Side-chain requirements of an antibody Fv modelled against a DUF1064 protein

The starting design was an antibody Fv, comprising the variable domains of a heavy chain (HC) and a light chain (LC), set against a DUF1064 domain-containing protein from a marine sediment metagenome.

Target sequence: MNKYGAVRTFSALCGRQFDSKAEMRRAEELALMEKGDLIMDLEYQVKFVLCAKPRITITVDFKYYDCEKRLKVHEDVKGILTRDFRTKMAWLEQLHGIQVILSGNQDKLWKGY

Starting design: VH: EVQLVESGGGLVQPGGSLRLSCAASEFTFDMYAMSWVRQAPGKGLEWVSVIYPTGRSDYADSVKGRFTISRDNSKNTLYLQMNSLRAEDTGVYYCARNEKRVFAYWGQGTLVTVSS VL: DIQMTQSPSSLSASVGDRVTITCQASQDISNYLNWYQQKPGKAPKLLIFDATSLQTGVPSRFSASGSGTDFTFTISSLQPEDIATYYCHQSDDLPFTFGQGTRLEIK

Computed backbone of the complex, before any changes:
């Protein structure tokens, strides 16, 4: 058992805390994929400014390069997909051409129901 | 410490075949991509092929269609099947473990000579 | 394919000299540039990865700098055991490619 100050949400493999066990589990999976050269340039909690005034942002859980598909991936682990987040994802796509992939380990809701 | 030991090199005629092996130890073999890198006599280094933990592989154009990289994770062994060998394939073949696409660990190499 | 051009091809220097080797990429490779040492009859040994990071166990007289397309490798005070051929290697995109090498000799 790994014990740190923020117990259970801290990942020794990733060297950081996560907001949920689902996010941490996916982060560790991605970190192992990076070790195995399946992806590269893994980043966590990637922030985009959608509007400067008023200030509106979206934070995406993960960004990485998929070495097989040769493309950048922006991925977010969501338990509940709020209307606010869906609006921000559409906004991000309009501004930058970025489509956020939604993932969750056990729930079809991540496929954009 | 990481150990990589190549074997299977030798003398072969053009058009012939040869299978190289690399025995790996002292690390979790199935978590890493593995590469073959070769060096012609008196020449520089050339990446040949990589195999990923998933079993997917990539090849240099010069060997594509003739060489097949494979791995047996139960035996901690990397393979390179070389078919339709040419004189320009002559060289020392190194087994390397990739670490974020960098070759931090190398075997001592095995010599392949393709000669008429 | 990303072509790596190394300079010089060979180099003679005295013990204690500062030695500099350069490597140029045909396109921007960010910091995905690595340096290897190969002694005669031996496998290459990684010295520096990600343009500037010293591999564990490598003496501090070895250093490197650069990003993008232009990279520099330096031995601050040449030692007799540094006789080798040195290679740069780009790890940005497949196929991975190496420079042609720099053969270093002691005067």
């Amino acid at each position: 058992m790994n014990k740190y100050g923020a117990v259970r949400t801290f990942s020794a493999l990733c060297g950081r805390q996560f907001d949920s066990k689902a996010e941490m589990r996916r982060a560790e999976e991605l970190a192992l994929m990076e070790k195995g050269d399946l992806i590269m340039d893994l980043e966590y909690q990637v922030k985009f400014v959608l509007c400067a005034k008023p200030r509106i942002t979206i934070t995406v859980d993960f960004k990485y390069y998929d070495c097989e598909k040769r493309l950048k991936v922006h991925e977010d682990v969501k338990g509940i997909l709020t209307r606010d987040f869906r609006t921000k994802m559409a906004w991000l796509e309009q501004l930058h051409g970025i489509q956020v992939i939604l993932s969750g380990n056990q729930d079809k809701l991540w496929k954009g129901y | 410490e990481v150990q990589l030991v190549e074997s299977g090199g030798g003398l072969v005629q053009p058009g012939g075949s040869l299978r190289l092996s690399c025995a790996a130890s002292e690390f979790t073999f199935d978590m890493y991509a593995m590469s073959w890198v070769r060096q012609a006599p008196g020449k520089g280094l050339e990446w040949v092929s990589v195999i990923y933990p998933t079993g997917r592989s990539d090849y240099a154009d010069s060997v594509k269609g003739r060489f097949t990289i494979s791995r047996d994770n139960s035996k901690n062994t990397l393979y390179l099947q070389m078919n339709s060998l040419r004189a320009e394939d002559t060289g020392v073949y190194y087994c390397a473990r990739n670490e974020k696409r960098v070759f931090a660990y190398w075997g001592q190499g095995t010599l392949v000579t393709v000669s008429s | 394919d990303i072509q790596m051009t190394q300079s010089p091809s060979s180099l003679s220097a005295s013990v204690g000299d500062r030695v500099t080797i350069t490597c140029q990429a045909s396109q921007d490779i960010s910091n995905y540039l690595n340096w290897y040492q190969q002694k005669p009859g031996k496998a290459p040994k990684l010295l520096i990865f990600d343009a500037t990071s010293l591999q564990t166990g490598v003496p501090s007289r070895f250093s490197a700098s650069g990003s993008g397309t232009d990279f520099t490798f330096t031995i601050s005070s040449l030692q007799p055991e540094d006789i080798a051929t040195y290679y740069c290697h780009q790890s940005d995109d497949l196929p991975f490619t190496f420079g042609q090498g720099t053969r270093l000799e002691i005067k």

Numbering is sequential along each chain, and residues without an HC or LC prefix belong to the target. All structures were computed rather than measured, so every binding effect is a prediction.

The Fv sat over the end of a helix (E34 to G36) and the following loop (D37 to D41). HC A33, Y52, N98, K100 and R101 converged on D37, HC Y32 lay against K35, and CDR-H2 covered G36 and L38. LC Y32 met M40 and D41. Further out, HC R56 formed a salt bridge with E68, as did LC D93 with R70.

1. The first mutant combined HC N98S and HC K100N in CDR-H3. The asparagine had hydrogen-bonded to D37, while the lysine had formed a salt bridge with E34 and a backbone hydrogen bond to D37. The pair was predicted to improve binding and became the working design. Both bonds to D37 survived, HC N100 hydrogen-bonded to the backbone of E34 and K35, and HC E99 gained a salt bridge with K35. A closer fit to the helix end may have outweighed the lost charge pair, although neither change was tested alone.

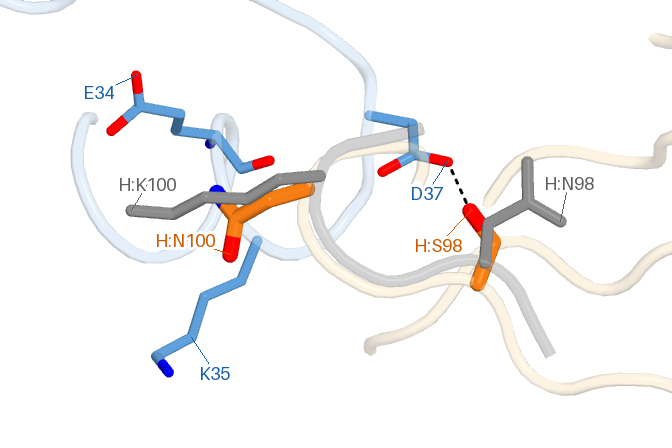
HC K100N and N98S beside E34, K35 and D37, with old side chains gray, new ones orange and target residues blue. Each close-up shows one of several predicted models, with close polar atoms joined by dashes; some don't hold up in repeat predictions, and the text doesn't count them.

2. HC P53A replaced a CDR-H2 proline that rested on G36 and L38. Judged against the working design, it conferred greatly diminished predicted binding and was discarded. No reliable pose emerged. The proline ring probably both shaped the loop and fitted the surface left open by glycine, which alanine would do poorly.

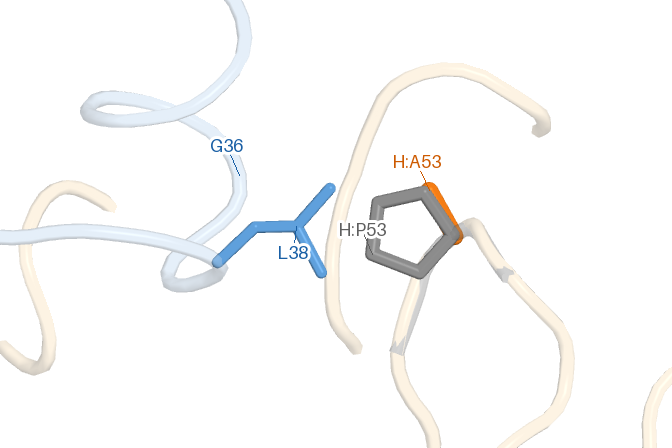
HC P53A near G36 and L38, overlaid on the earlier pose.

3. HC R101E reversed the charge of a CDR-H3 residue that lay against D37 and M40 and bonded to D37 through its backbone. According to the prediction, this mutant bound far worse than the working design, and it was dropped. Its position on the target was uncertain, but a carboxylate beside the acidic D37 would plausibly be repelled.

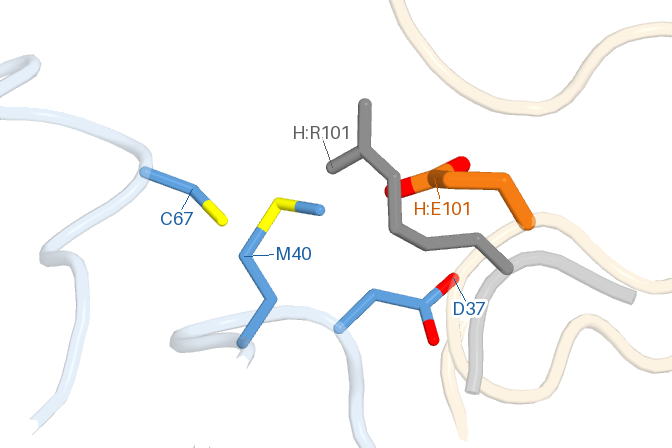
HC R101E with D37, M40 and C67, overlaid on the earlier pose.

4. HC E99Y exchanged the glutamate that touched and paired with K35 for an aromatic residue. With this change, affinity was expected to fall steeply, and the glutamate stayed. The model settled on no clear arrangement. Since the starting design had docked without that salt bridge, the ring's bulk may have mattered as much as the missing charge.

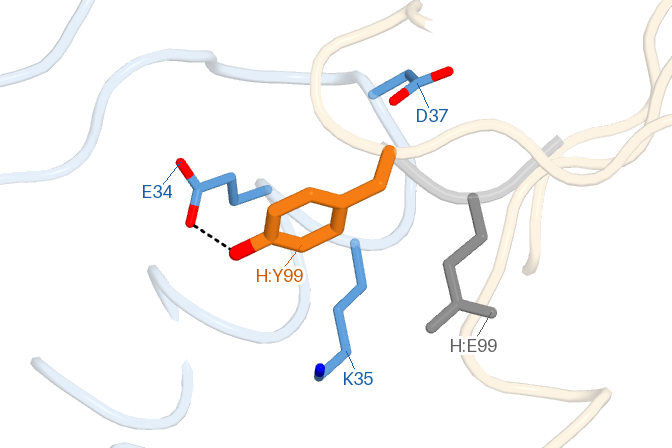
HC E99Y alongside E34, K35 and D37.

5. HC R56F was paired with HC N100K. The arginine had formed the salt bridge with E68, and the asparagine had hydrogen-bonded to E34, K35 and D37. The combination was predicted to weaken binding severely and was rejected. No dependable complex resulted. Lysine had been accommodated at HC 100 originally, so suspicion fell mainly on phenylalanine, which cannot pair with E68.

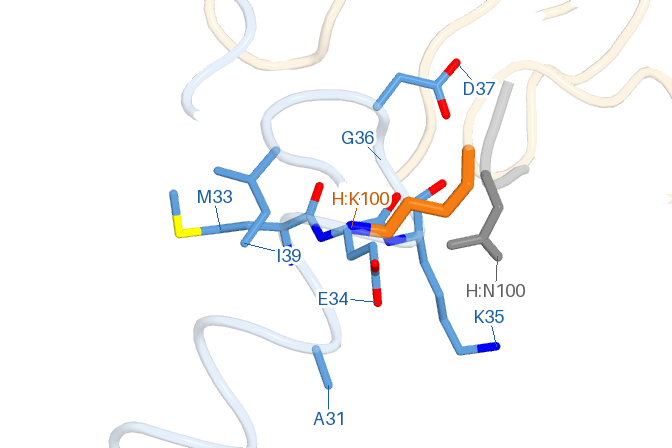
HC N100K amid E34, K35, G36 and D37, overlaid on the earlier pose.

6. HC T54L and HC N100Y enlarged the threonine touching L38 and the asparagine bonded to the helix end. Relative to the working design, they conferred much poorer modelled binding and were not retained. The Fv could not be placed with confidence. Leucine may have crowded CDR-H2 against L38, but this mutant could not separate the two changes.

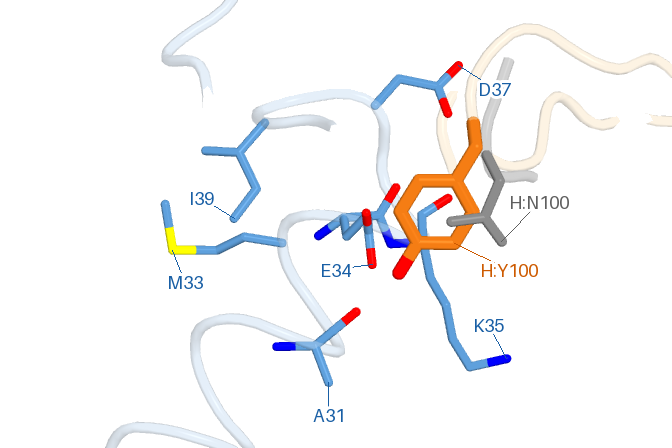
HC N100Y near E34, K35 and D37, overlaid on the earlier pose.

7. HC T54F and HC R56E altered the CDR-H2 contacts with L38 and E68, respectively. The prediction had this mutant binding far more weakly than the working design, which was kept. No trustworthy pose was found. Glutamate would set like charges together at E68, and phenylalanine may have been too large for the threonine's place; either could have sufficed.

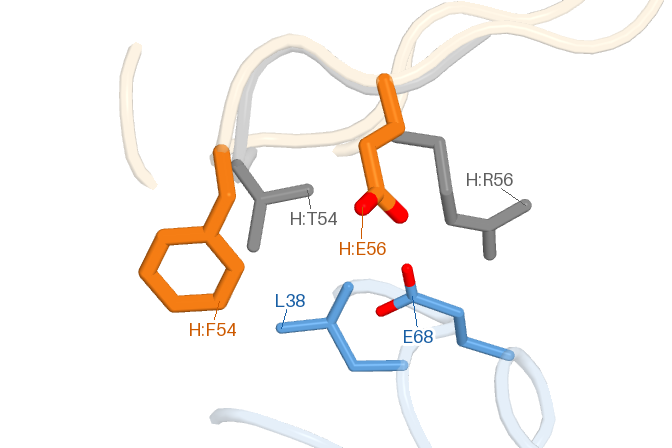
HC T54F and R56E facing L38 and E68, overlaid on the earlier pose.

8. HC R101H came with LC Y32L in CDR-L1. Both original residues had touched M40, the arginine also engaging D37 and the tyrosine hydrogen-bonding to D41. Should the binder carry both changes, its affinity was predicted to drop sharply, so they were set aside. Docking was unresolved. Histidine lacks arginine's reach and dependable charge, and leucine offers D41 no polar partner, so both may have contributed.

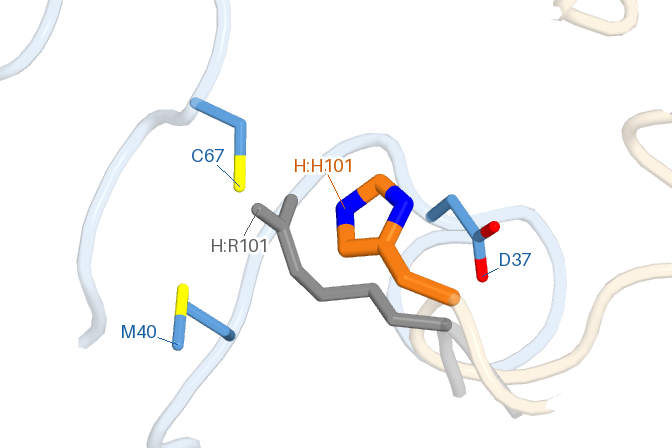
HC R101H beside D37, M40 and C67, overlaid on the earlier pose.

9. HC A33P and HC S98L replaced a CDR-H1 alanine touching D37 and the serine hydrogen-bonded to it. Together they weakened computed binding greatly and were abandoned. No credible binding mode remained. Leucine would deprive the aspartate of a hydrogen-bond donor, while proline might have distorted the neighbouring loop.

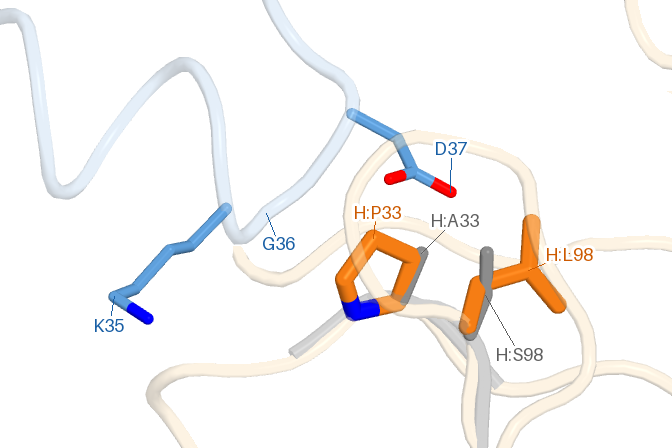
HC A33P and S98L around K35, G36 and D37, overlaid on the earlier pose.

10. HC E99Q and HC N100S changed the glutamate paired with K35 and the asparagine bonded to E34, K35 and D37. Compared with the working design, they conferred much lower predicted affinity and were not adopted. The placement was too uncertain to yield contacts. Losing the charge while shortening the adjacent side chain may have loosened the hold of CDR-H3 on the helix.

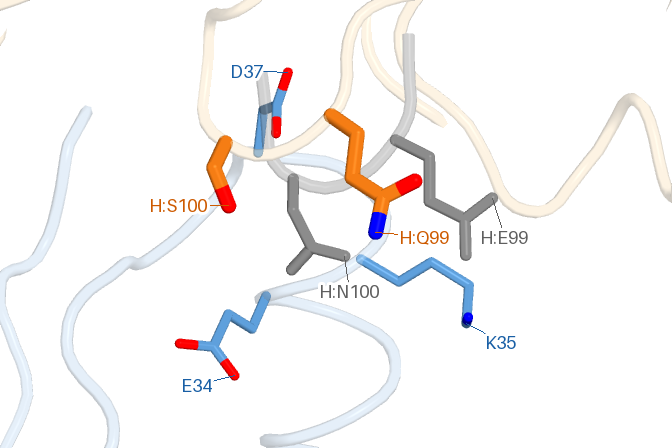
HC N100S and E99Q with E34, K35 and D37.

11. LC Y32K replaced the tyrosine that lay on M40 and hydrogen-bonded to D41. According to the prediction, the mutant bound better than the working design, and it took over that role. The lysine formed a salt bridge with D41, although the M40 contact lapsed. As this change was made alone, it suggested that a positive charge suited this acidic loop better than a neutral hydroxyl.

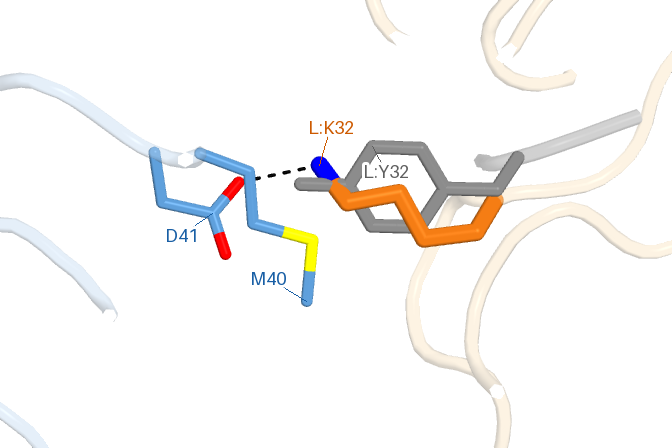
LC Y32K next to M40 and D41.

12. HC N100Y was combined with LC D92Y in CDR-L3. The asparagine had rested on E34 and made backbone hydrogen bonds to K35 and D37; the aspartate had only grazed M40. With both tyrosines, affinity was expected to rise, and they entered the working design. HC Y100 kept the backbone bonds and lay against E34 and K35, while LC Y92 and LC K32 both met M40. LC D93 drew against R70, and HC E99 lost its salt bridge. Broader nonpolar contact probably helped, though the credit could not be divided. The tolerance of HC Y100 here pointed to HC T54L as the likelier liability in mutant 6.

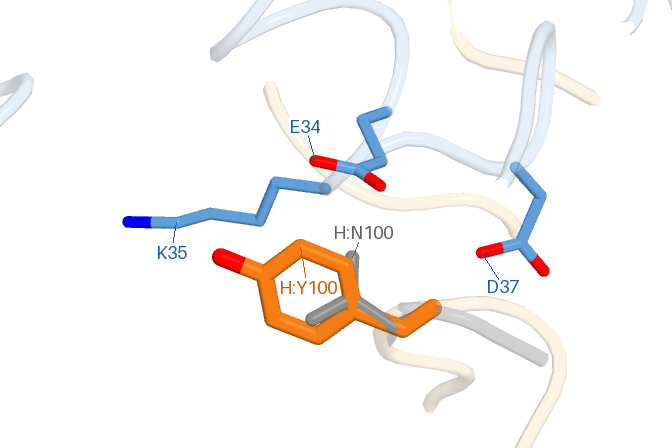
HC N100Y beside E34, K35 and D37.

13. LC D93I and LC L94Q replaced the aspartate that lay against R70 in a salt bridge and a leucine that scarcely reached it. The pair was predicted to weaken binding greatly and was discarded. Neither new residue held a lasting target contact, and LC K32 left M40, although HC P53 regained contact with L38. Loss of the charge pair with R70 was the most likely cause.

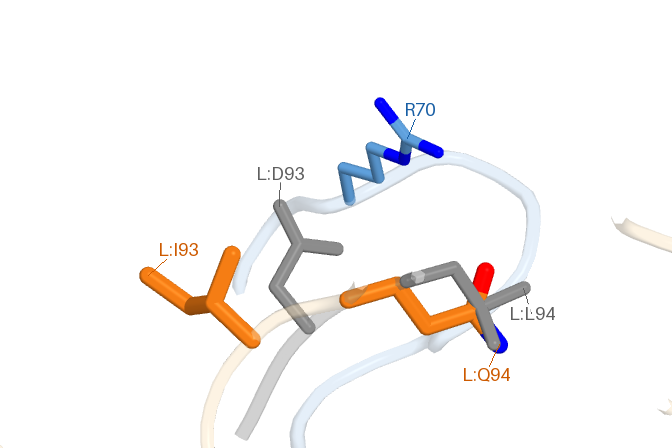
LC D93I and L94Q near R70.

14. HC Y100K and LC K32Y restored two starting residues. The tyrosine had covered E34 and K35, with backbone bonds to K35 and D37, and the lysine had touched M40 and paired with D41. Judged against the working design, the reversions conferred diminished modelled binding and were not kept. The backbone bonds persisted, but HC K100 packed only on E34, and LC Y32 offered D41 a neutral hydrogen bond. HC P53 on L38 and HC E99 on K35 apparently did not offset these losses or the parting of HC R101 from C67, LC Y92 from M40 and the close packing of LC D93 from R70.

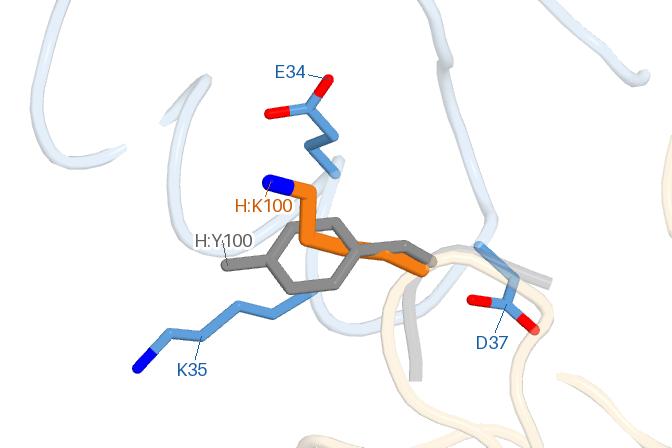
HC Y100K with E34, K35 and D37.

15. HC R101P accompanied LC D93E. The arginine had contacted D37, M40 and C67, and the aspartate had paired with R70. By the prediction, this mutant bound far worse than the working design, and it was rejected. No convincing pose was obtained. Proline lacks the backbone NH that could donate to D37, making it a stronger suspect than the charge-preserving glutamate.

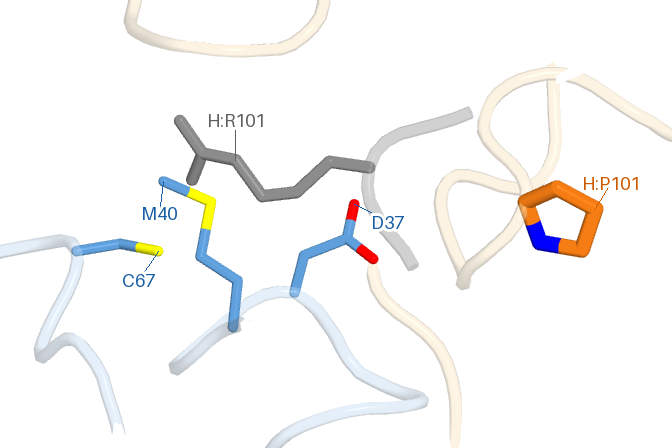
HC R101P among D37, M40 and C67, overlaid on the earlier pose.

16. HC Y100Q and HC R101K changed the tyrosine on E34 and K35 and the arginine spanning D37, M40 and C67. With both in place, affinity was expected to fall steeply, and the working design stood. The complex was again poorly defined. Positive charge at HC 101 was not enough in this pairing, perhaps because arginine's flat guanidinium group mattered, or because the aromatic ring was lost simultaneously.

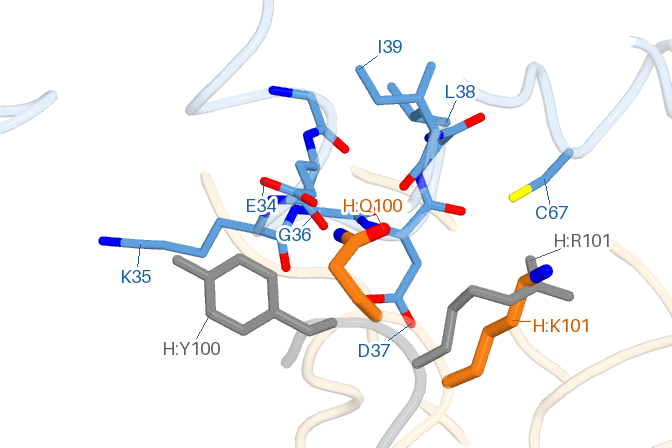
HC Y100Q and R101K near E34, K35, D37 and C67, overlaid on the earlier pose.

The best design overall was mutant 12, which differed from the start by HC N98S, HC K100Y, LC Y32K and LC D92Y. It was predicted to bind far better than the starting design, with moderate confidence in its interface.

Final design: VH: EVQLVESGGGLVQPGGSLRLSCAASEFTFDMYAMSWVRQAPGKGLEWVSVIYPTGRSDYADSVKGRFTISRDNSKNTLYLQMNSLRAEDTGVYYCARSEYRVFAYWGQGTLVTVSS VL: DIQMTQSPSSLSASVGDRVTITCQASQDISNKLNWYQQKPGKAPKLLIFDATSLQTGVPSRFSASGSGTDFTFTISSLQPEDIATYYCHQSYDLPFTFGQGTRLEIK

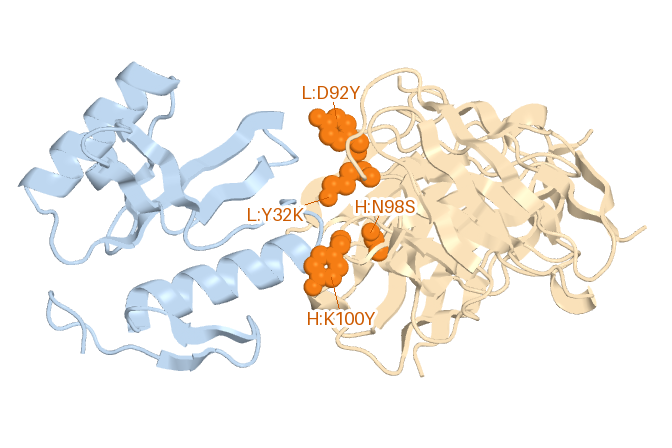
The final complex, with the target pale blue, the binder pale orange and side chains differing from the start as orange spheres.

The predictions favored a binder that enclosed D37 with a small polar donor at HC 98 and backbone hydrogen bonds from HC 100 and HC 101. Arginine was preferred at HC 101, where every mutant carrying a replacement fared badly. Tyrosines at HC 100 and LC 92, introduced together, suited the helix end and M40, while proline at HC 53 and the compact HC T54 suited G36 and L38. Around this centre, the models favored complementary charges: lysine at LC 32 for D41, arginine at HC 56 for E68 and aspartate at LC 93 for R70. They argued against acidic groups facing D37 or E68, an aromatic ring at HC 99 and removal of the HC 53 proline. Less certainly, because these changes came in pairs, they disfavored bulk at HC 54 or HC 98, proline at HC 33 and loss of the charge facing R70.